User: What is the target?

Advisor: It is a bacterial PIN domain-containing protein, and the sequence may cover just one domain of it. The binder is a nanobody.

User: Here are the starting sequences.

Target: MISVLDASALLAYLHQEPGWEAVRKAVGGGYVGAVNWSEVAQKTAHRGLDVGQVRGLLEEVGLSIVPFTSEQAETTALLWEKTRNNGLSLADRSCLALAIVRNATVFTTDRVWAELDLGLDIRVVR

Starting nanobody: QVQLVESGGGLVQVGGSLRLSCVVSGSPRGFNGMGWYRQAPGKRREMVADITFFLDTYYAGSVKGRFTISRDNAKKTSYLQMNNVKPEDTGVYYCRLSSLGEYWGQGTQVTVSS

The predicted pose of the binder on its target:
Amino acid sequence: MISVLDASALLAYLHQEPGWEAVRKAVGGGYVGAVNWSEVAQKTAHRGLDVGQVRGLLEEVGLSIVPFTSEQAETTALLWEKTRNNGLSLADRSCLALAIVRNATVFTTDRVWAELDLGLDIRVVR
Amino acid sequence: QVQLVESGGGLVQVGGSLRLSCVVSGSPRGFNGMGWYRQAPGKRREMVADITFFLDTYYAGSVKGRFTISRDNAKKTSYLQMNNVKPEDTGVYYCRLSSLGEYWGQGTQVTVSS
Repeated sequence: MISVLDASALLAYLHQEPGWEAVRKAVGGGYVGAVNWSEVAQKTAHRGLDVGQVRGLLEEVGLSIVPFTSEQAETTALLWEKTRNNGLSLADRSCLALAIVRNATVFTTDRVWAELDLGLDIRVVR
Repeated sequence: QVQLVESGGGLVQVGGSLRLSCVVSGSPRGFNGMGWYRQAPGKRREMVADITFFLDTYYAGSVKGRFTISRDNAKKTSYLQMNNVKPEDTGVYYCRLSSLGEYWGQGTQVTVSS
């Protein structure tokens, strides 16, 4: 199984919020897009924590941070029409675009994503 | 492969202080939470304190205000500062790591004497 995690899933893991155990299983060998990593890094810095230490530890345990490519950007743009009524941000759609390109299972805490008809396996962890 | 080594246990007088340390070695996958549990003879192992990678802390009611958990993420080490200890604090203290699996140390004895 190829796993893609959005920022909310990674934050739930880091805070041990409800559902974090399912994310723990996915983080080893899982992927996060650079846009979504930026969201996690922002929250890390806001708490006064060292972003490099958080990145290093997550990568040590098998998380891969992957670039946002032009192919993904185009897929992100095309997702707008299917998601415009669900309130998904650019960052949310970039996560979904990565999952589409990689044919991956998506982990998120946002129940709205379960309503999306995108042909993806979306697992809501909360 | 992954090992948790506790240190700092021993004999302490009522009202005294003790500091426990736990060092994680190896490469645990999904490394996040660290904590301390304790077990007195004839009792179940109970949570004492937990700390997340983001430094959120949680304490059992019986130790809140007396014990402080901290961690050094770079050293993969957690610390339990035990102040104003009571006879009820006597027991074997186990370090816990929450990762892709659950890991436990072998335990260190804390004995509170009057």

Which site on the target matters here?

Advisor: A largely helical surface made of Tyr13, Leu14, His15, Trp20, Arg24, Thr44, Arg47, Gln53, Val54, Leu57, Glu60 and Val61, with Gln16 and Leu49 in loops. Numbering is sequential along each chain and follows no antibody scheme. All structures and all gains, losses and neutral effects are computed estimates, not measurements.

Each mutant is made from, and compared with, the best design so far, called the reference. At first that is the starting nanobody.

User: What does G30S in the nanobody's CDR1 do?

Advisor: Predicted binding is essentially unchanged. Serine adds a small polar side chain, but neither the starting design nor this mutant has a reliable placement on the target, so there are no contacts to compare. Gly30 stays.

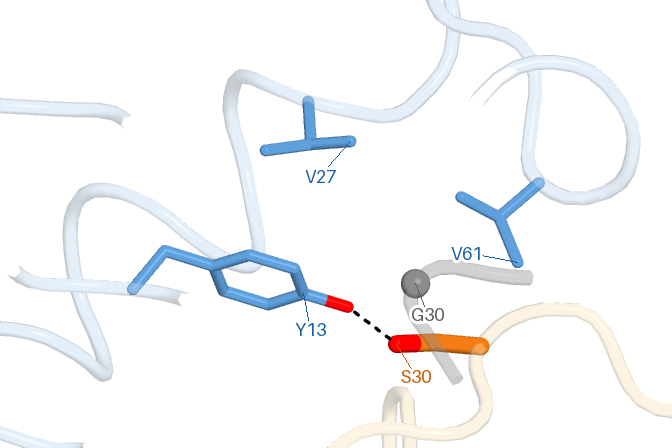
G30S near target Tyr13, Val27 and Val61, with the old side chain in gray, the new one in orange and target residues in blue. The close-ups each come from a single predicted structure, whose polar contacts are dashed; some don't hold up in repeat predictions, and the text doesn't count them.

User: And L100Y in CDR3?

Advisor: Predicted affinity stays about level. Tyrosine offers a ring and a hydroxyl in place of a branched aliphatic chain, yet the binding mode remains uncertain. Leu100 is kept.

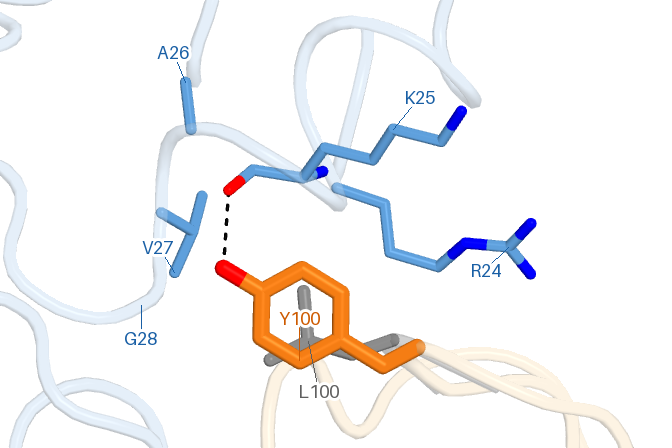
L100Y with target residues Arg24 to Gly28.

User: What about the same exchange in CDR2, L55Y?

Advisor: This also leaves predicted binding about where it was. The nanobody still has no dependable position, and the reference does not change.

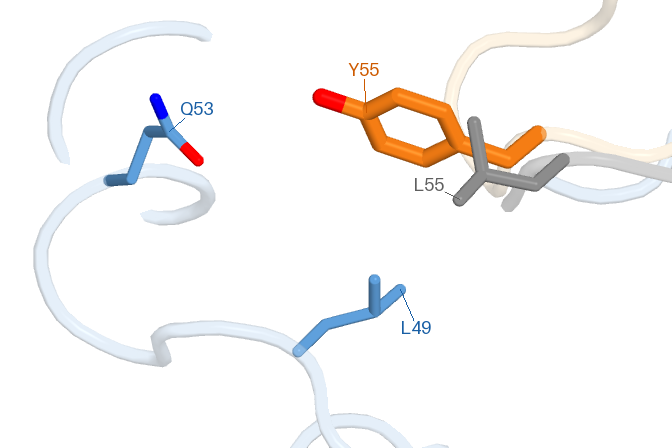
L55Y beside target Leu49 and Gln53.

User: How does G33P/F53N fare?

Advisor: Predicted affinity decreases. Proline restricts the CDR1 backbone, while asparagine replaces a large nonpolar ring in CDR2 with a small amide. Either could be responsible, and no trustworthy contacts separate them. Both are dropped.

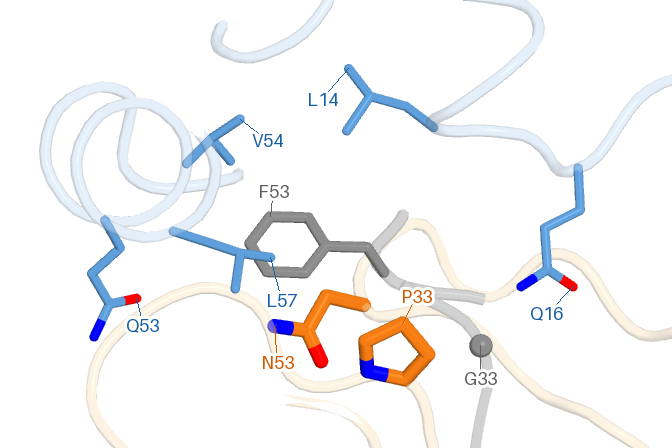
G33P/F53N with target Leu14, Gln16, Gln53, Val54 and Leu57.

User: What happens with F54L in CDR2?

Advisor: Predicted binding is reduced. Leucine is still hydrophobic, so its shorter, branched shape may be the problem, though neither model is secure enough to show that. Phe54 remains.

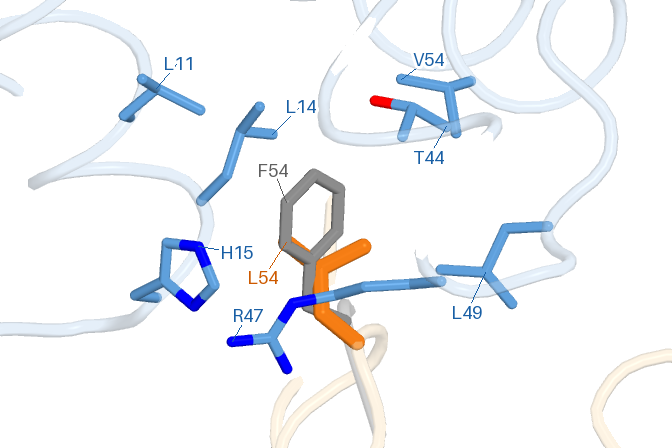
F54L among target Leu11, Leu14, His15, Thr44, Arg47 and Leu49.

User: And F53P?

Advisor: It lowers predicted affinity. Proline removes the aromatic ring and constrains the CDR2 backbone. With the placement unresolved, contacts cannot tell which matters, and the substitution is discarded.

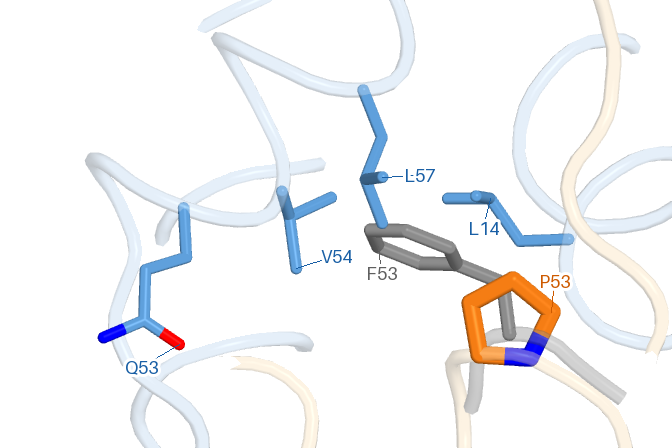
F53P near target Leu14, Gln53, Val54 and Leu57.

User: What does D56W do in that loop?

Advisor: Predicted binding is reduced. A small acidic side chain becomes a bulky aromatic one, so lost charge and added size are both possible causes. Neither version docks convincingly, and Asp56 stays.

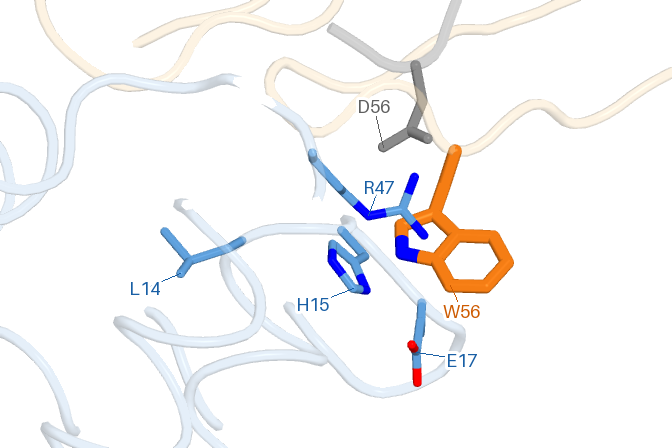
D56W with target Leu14, His15, Glu17 and Arg47.

User: What about G33E in CDR1?

Advisor: Here predicted affinity decreases. Both mutants that replace Gly33 lose ground, which may reflect a need for glycine's small size or flexibility, although the proline mutant carried a second substitution. No reliable contacts support that inference. Gly33 is retained.

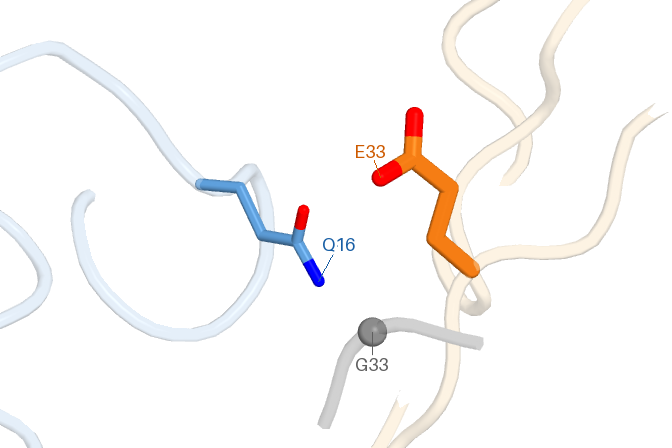
G33E beside target Gln16.

User: And F54E in CDR2?

Advisor: Predicted binding is reduced. Glutamate puts a charge where a nonpolar ring was, which would be costly if the position is buried. The arrangement on the target is still uncertain, and the starting design remains the reference.

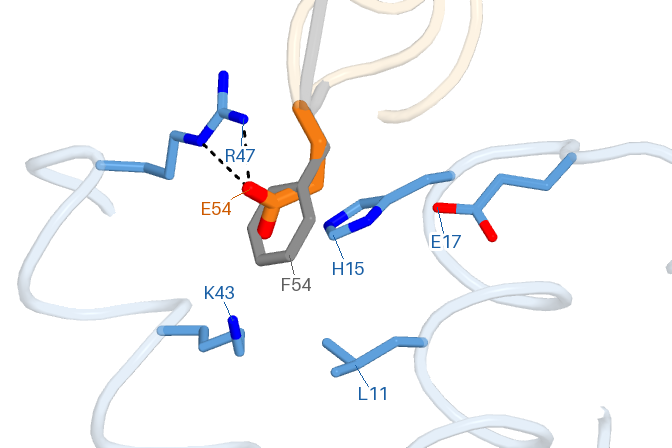
F54E, with the old binder laid onto the new pose, near target Leu11, His15, Glu17, Lys43 and Arg47.

User: What does N32L in CDR1 do?

Advisor: Predicted binding is improved. Asn32 had no contacts that could be trusted, whereas the mutant settles into a well-defined position with Leu32 against target Tyr13, Leu14, Gln16, Trp20 and Leu57. That patch is mostly aromatic and aliphatic. Leucine can plausibly cover it without the cost of burying a polar amide, and so help anchor the nanobody. The N32L mutant becomes the reference.

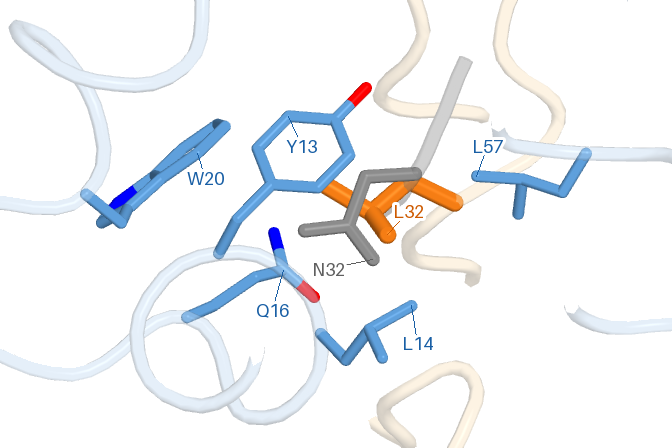
N32L among target Tyr13, Leu14, Gln16, Trp20 and Leu57.

User: How does T52L in CDR2 compare with that?

Advisor: Predicted affinity decreases sharply. The nanobody's Thr52 rests against target His15 and Gln16, and with leucine the defined binding mode is lost. Those target side chains are polar, so a larger, purely hydrophobic neighbour probably suits them poorly in size or chemistry. Thr52 stays.

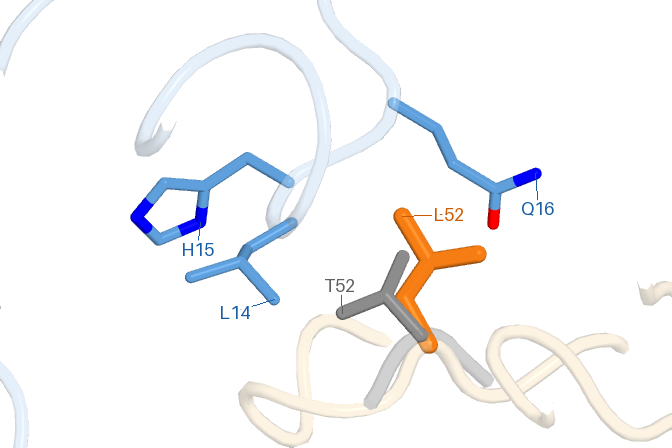
T52L beside target Leu14, His15 and Gln16.

User: And F53R next door?

Advisor: Predicted binding is greatly reduced. In the reference, the Phe53 ring lies against target Gln53, Val54 and Leu57, while the arginine mutant cannot be placed reliably. A charged group is probably a poor match for that largely nonpolar helix surface. A need for the ring would also fit the earlier proline and asparagine results, though the latter is not isolated. Phe53 is kept.

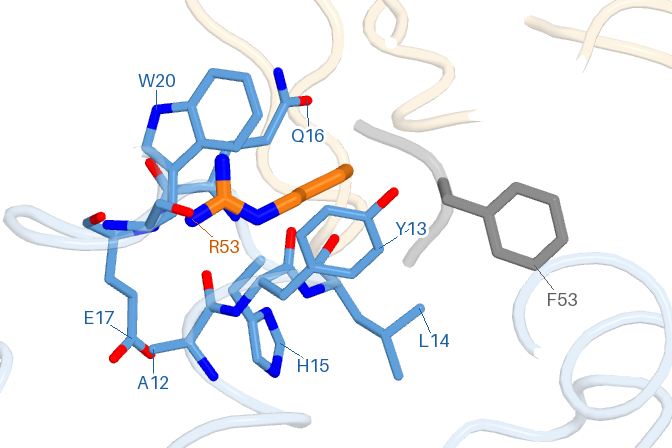
F53R, with the mutant laid onto the earlier design's pose, near target Tyr13, Leu14, His15, Gln16 and Trp20.

User: What about L32A/L55V?

Advisor: There is a large decrease in predicted affinity. In the reference, Leu32 covers the target patch around Tyr13 and Trp20, and Leu55 in CDR2 touches target Leu49. Shortening both leaves no clear binding mode. Lost hydrophobic contact is a likely reason, but the blame cannot be divided between them. Neither is carried forward.

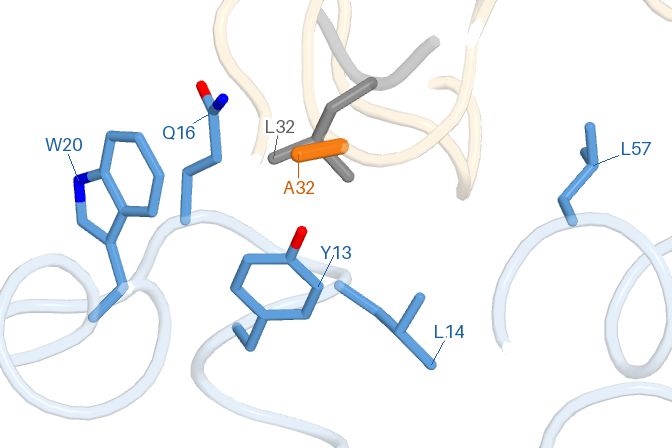
L32A with target Tyr13, Leu14, Gln16, Trp20 and Leu57.

User: What does S99G in CDR3 do?

Advisor: Predicted binding is practically unchanged. Ser99 makes a backbone hydrogen bond to target Arg24, and Gly99 makes it too. A main-chain bond can survive removal of the side chain, which probably explains the tolerance. The reference keeps serine.

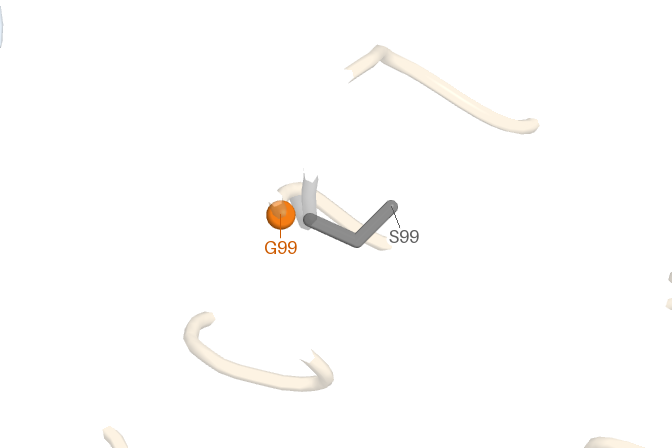
S99G, with no target residue close enough to be drawn.

User: And F54M in CDR2?

Advisor: Predicted affinity increases. Phe54 sits among target Leu11, Leu14, His15, Thr44, Arg47 and Leu49, with a backbone hydrogen bond to Arg47. Met54 keeps that bond and the contacts with Leu14, His15, Thr44 and Leu49, but gives up packing against Leu11 and Arg47. The nanobody's Asp56 also comes into contact with target His15.

Methionine's long, flexible, nonpolar chain may fit this pocket more comfortably and let the loop settle. That would be consistent with the losses for branched leucine and charged glutamate, although those were made in the starting design. The reference is now N32L/F54M.

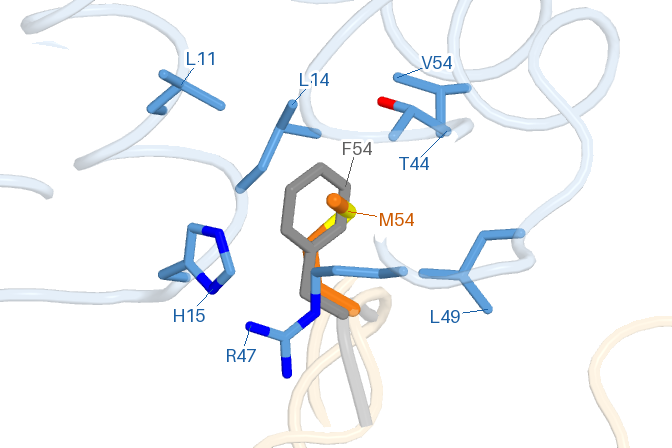
F54M among target Leu11, Leu14, His15, Thr44, Arg47 and Leu49.

User: How does L32F/Y58G fare?

Advisor: Predicted binding is strongly reduced. In this reference, Leu32 meets target Tyr13, Leu14, Gln16 and Trp20, and Tyr58 in CDR2 just grazes target His15. The mutant has no dependable placement. Phenylalanine may crowd the patch, or glycine may remove support for CDR2, and the paired change cannot distinguish these. Both are dropped.

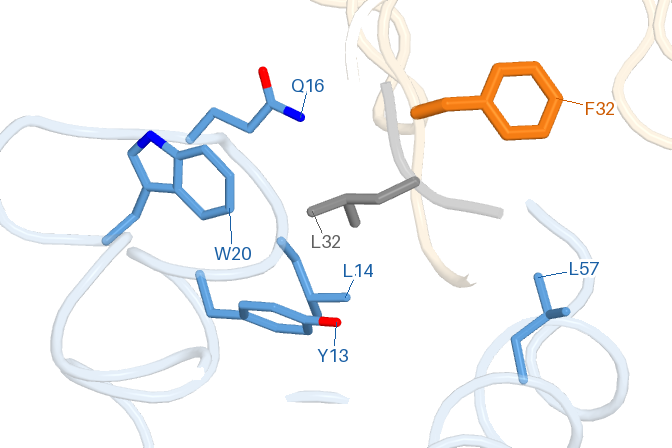
L32F with target Tyr13, Leu14, Gln16, Trp20 and Leu57.

User: What about F31M/E102D?

Advisor: Predicted affinity increases greatly. In CDR1, Phe31 only brushes target Leu57 and Glu60, and Met31 keeps just a light touch on Leu57. In CDR3, the shorter Asp102 preserves the salt bridge that Glu102 made with target Arg24. Elsewhere, the nanobody's Tyr58 gains a hydrogen bond to the backbone of target His15.

A subtle repositioning may be involved, but these modest contact changes do not explain the size of the gain, and neither substitution can be credited alone. Both are carried forward.

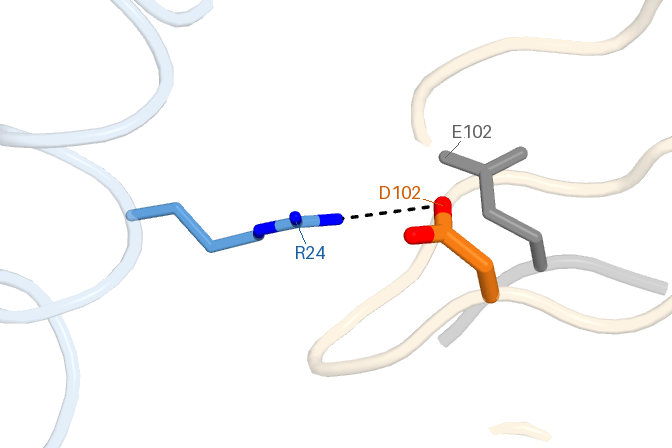
E102D beside target Arg24.

User: Which design is best overall?

Advisor: It is F31M/N32L/F54M/E102D. Its predicted binding is greatly improved over the start, and its interface is modelled with confidence.

Final nanobody: QVQLVESGGGLVQVGGSLRLSCVVSGSPRGMLGMGWYRQAPGKRREMVADITFMLDTYYAGSVKGRFTISRDNAKKTSYLQMNNVKPEDTGVYYCRLSSLGDYWGQGTQVTVSS

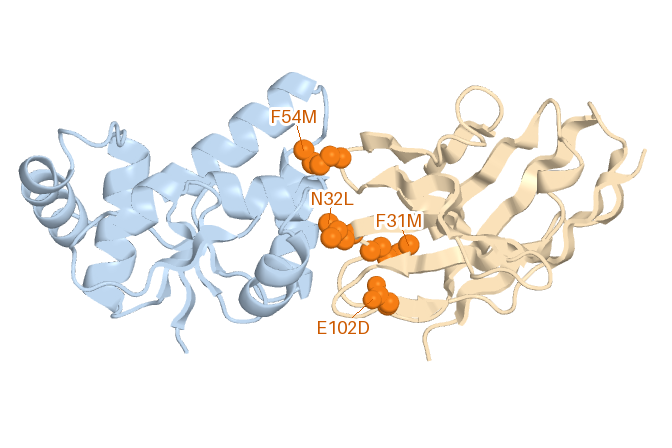
The whole final complex, with the target in pale blue, the binder in pale orange and side chains that differ from the start as orange spheres.

User: So what does this target want from a binder?

Advisor: The predictions favor a core of well-fitted hydrophobic side chains. The nanobody's Leu32 covers target Tyr13, Leu14, Gln16 and Trp20. Its aromatic Phe53 lies on target Gln53, Val54 and Leu57. Its flexible Met54 sits among target Leu14, His15, Thr44 and Leu49, with a backbone hydrogen bond to Arg47. Leu100 adds contact with target Val61.

Around that core, they favor matched polar groups. The nanobody's small Thr52 fits beside target His15 and Gln16, and Tyr58 hydrogen-bonds to the His15 backbone. Acidic side chains meet the target's arginines: Asp56 pairs with Arg47 while also hydrogen-bonding to His15, and Asp102 pairs with Arg24. Met31 is favored together with Asp102, though its own contribution is unknown.

The predictions argue against charge at nanobody positions 53 and 54, proline at 53, leucine at 52 or 54, tryptophan at 56 and glutamate at 33. Shrinking or enlarging Leu32 also looks risky, although both changes came with a second substitution.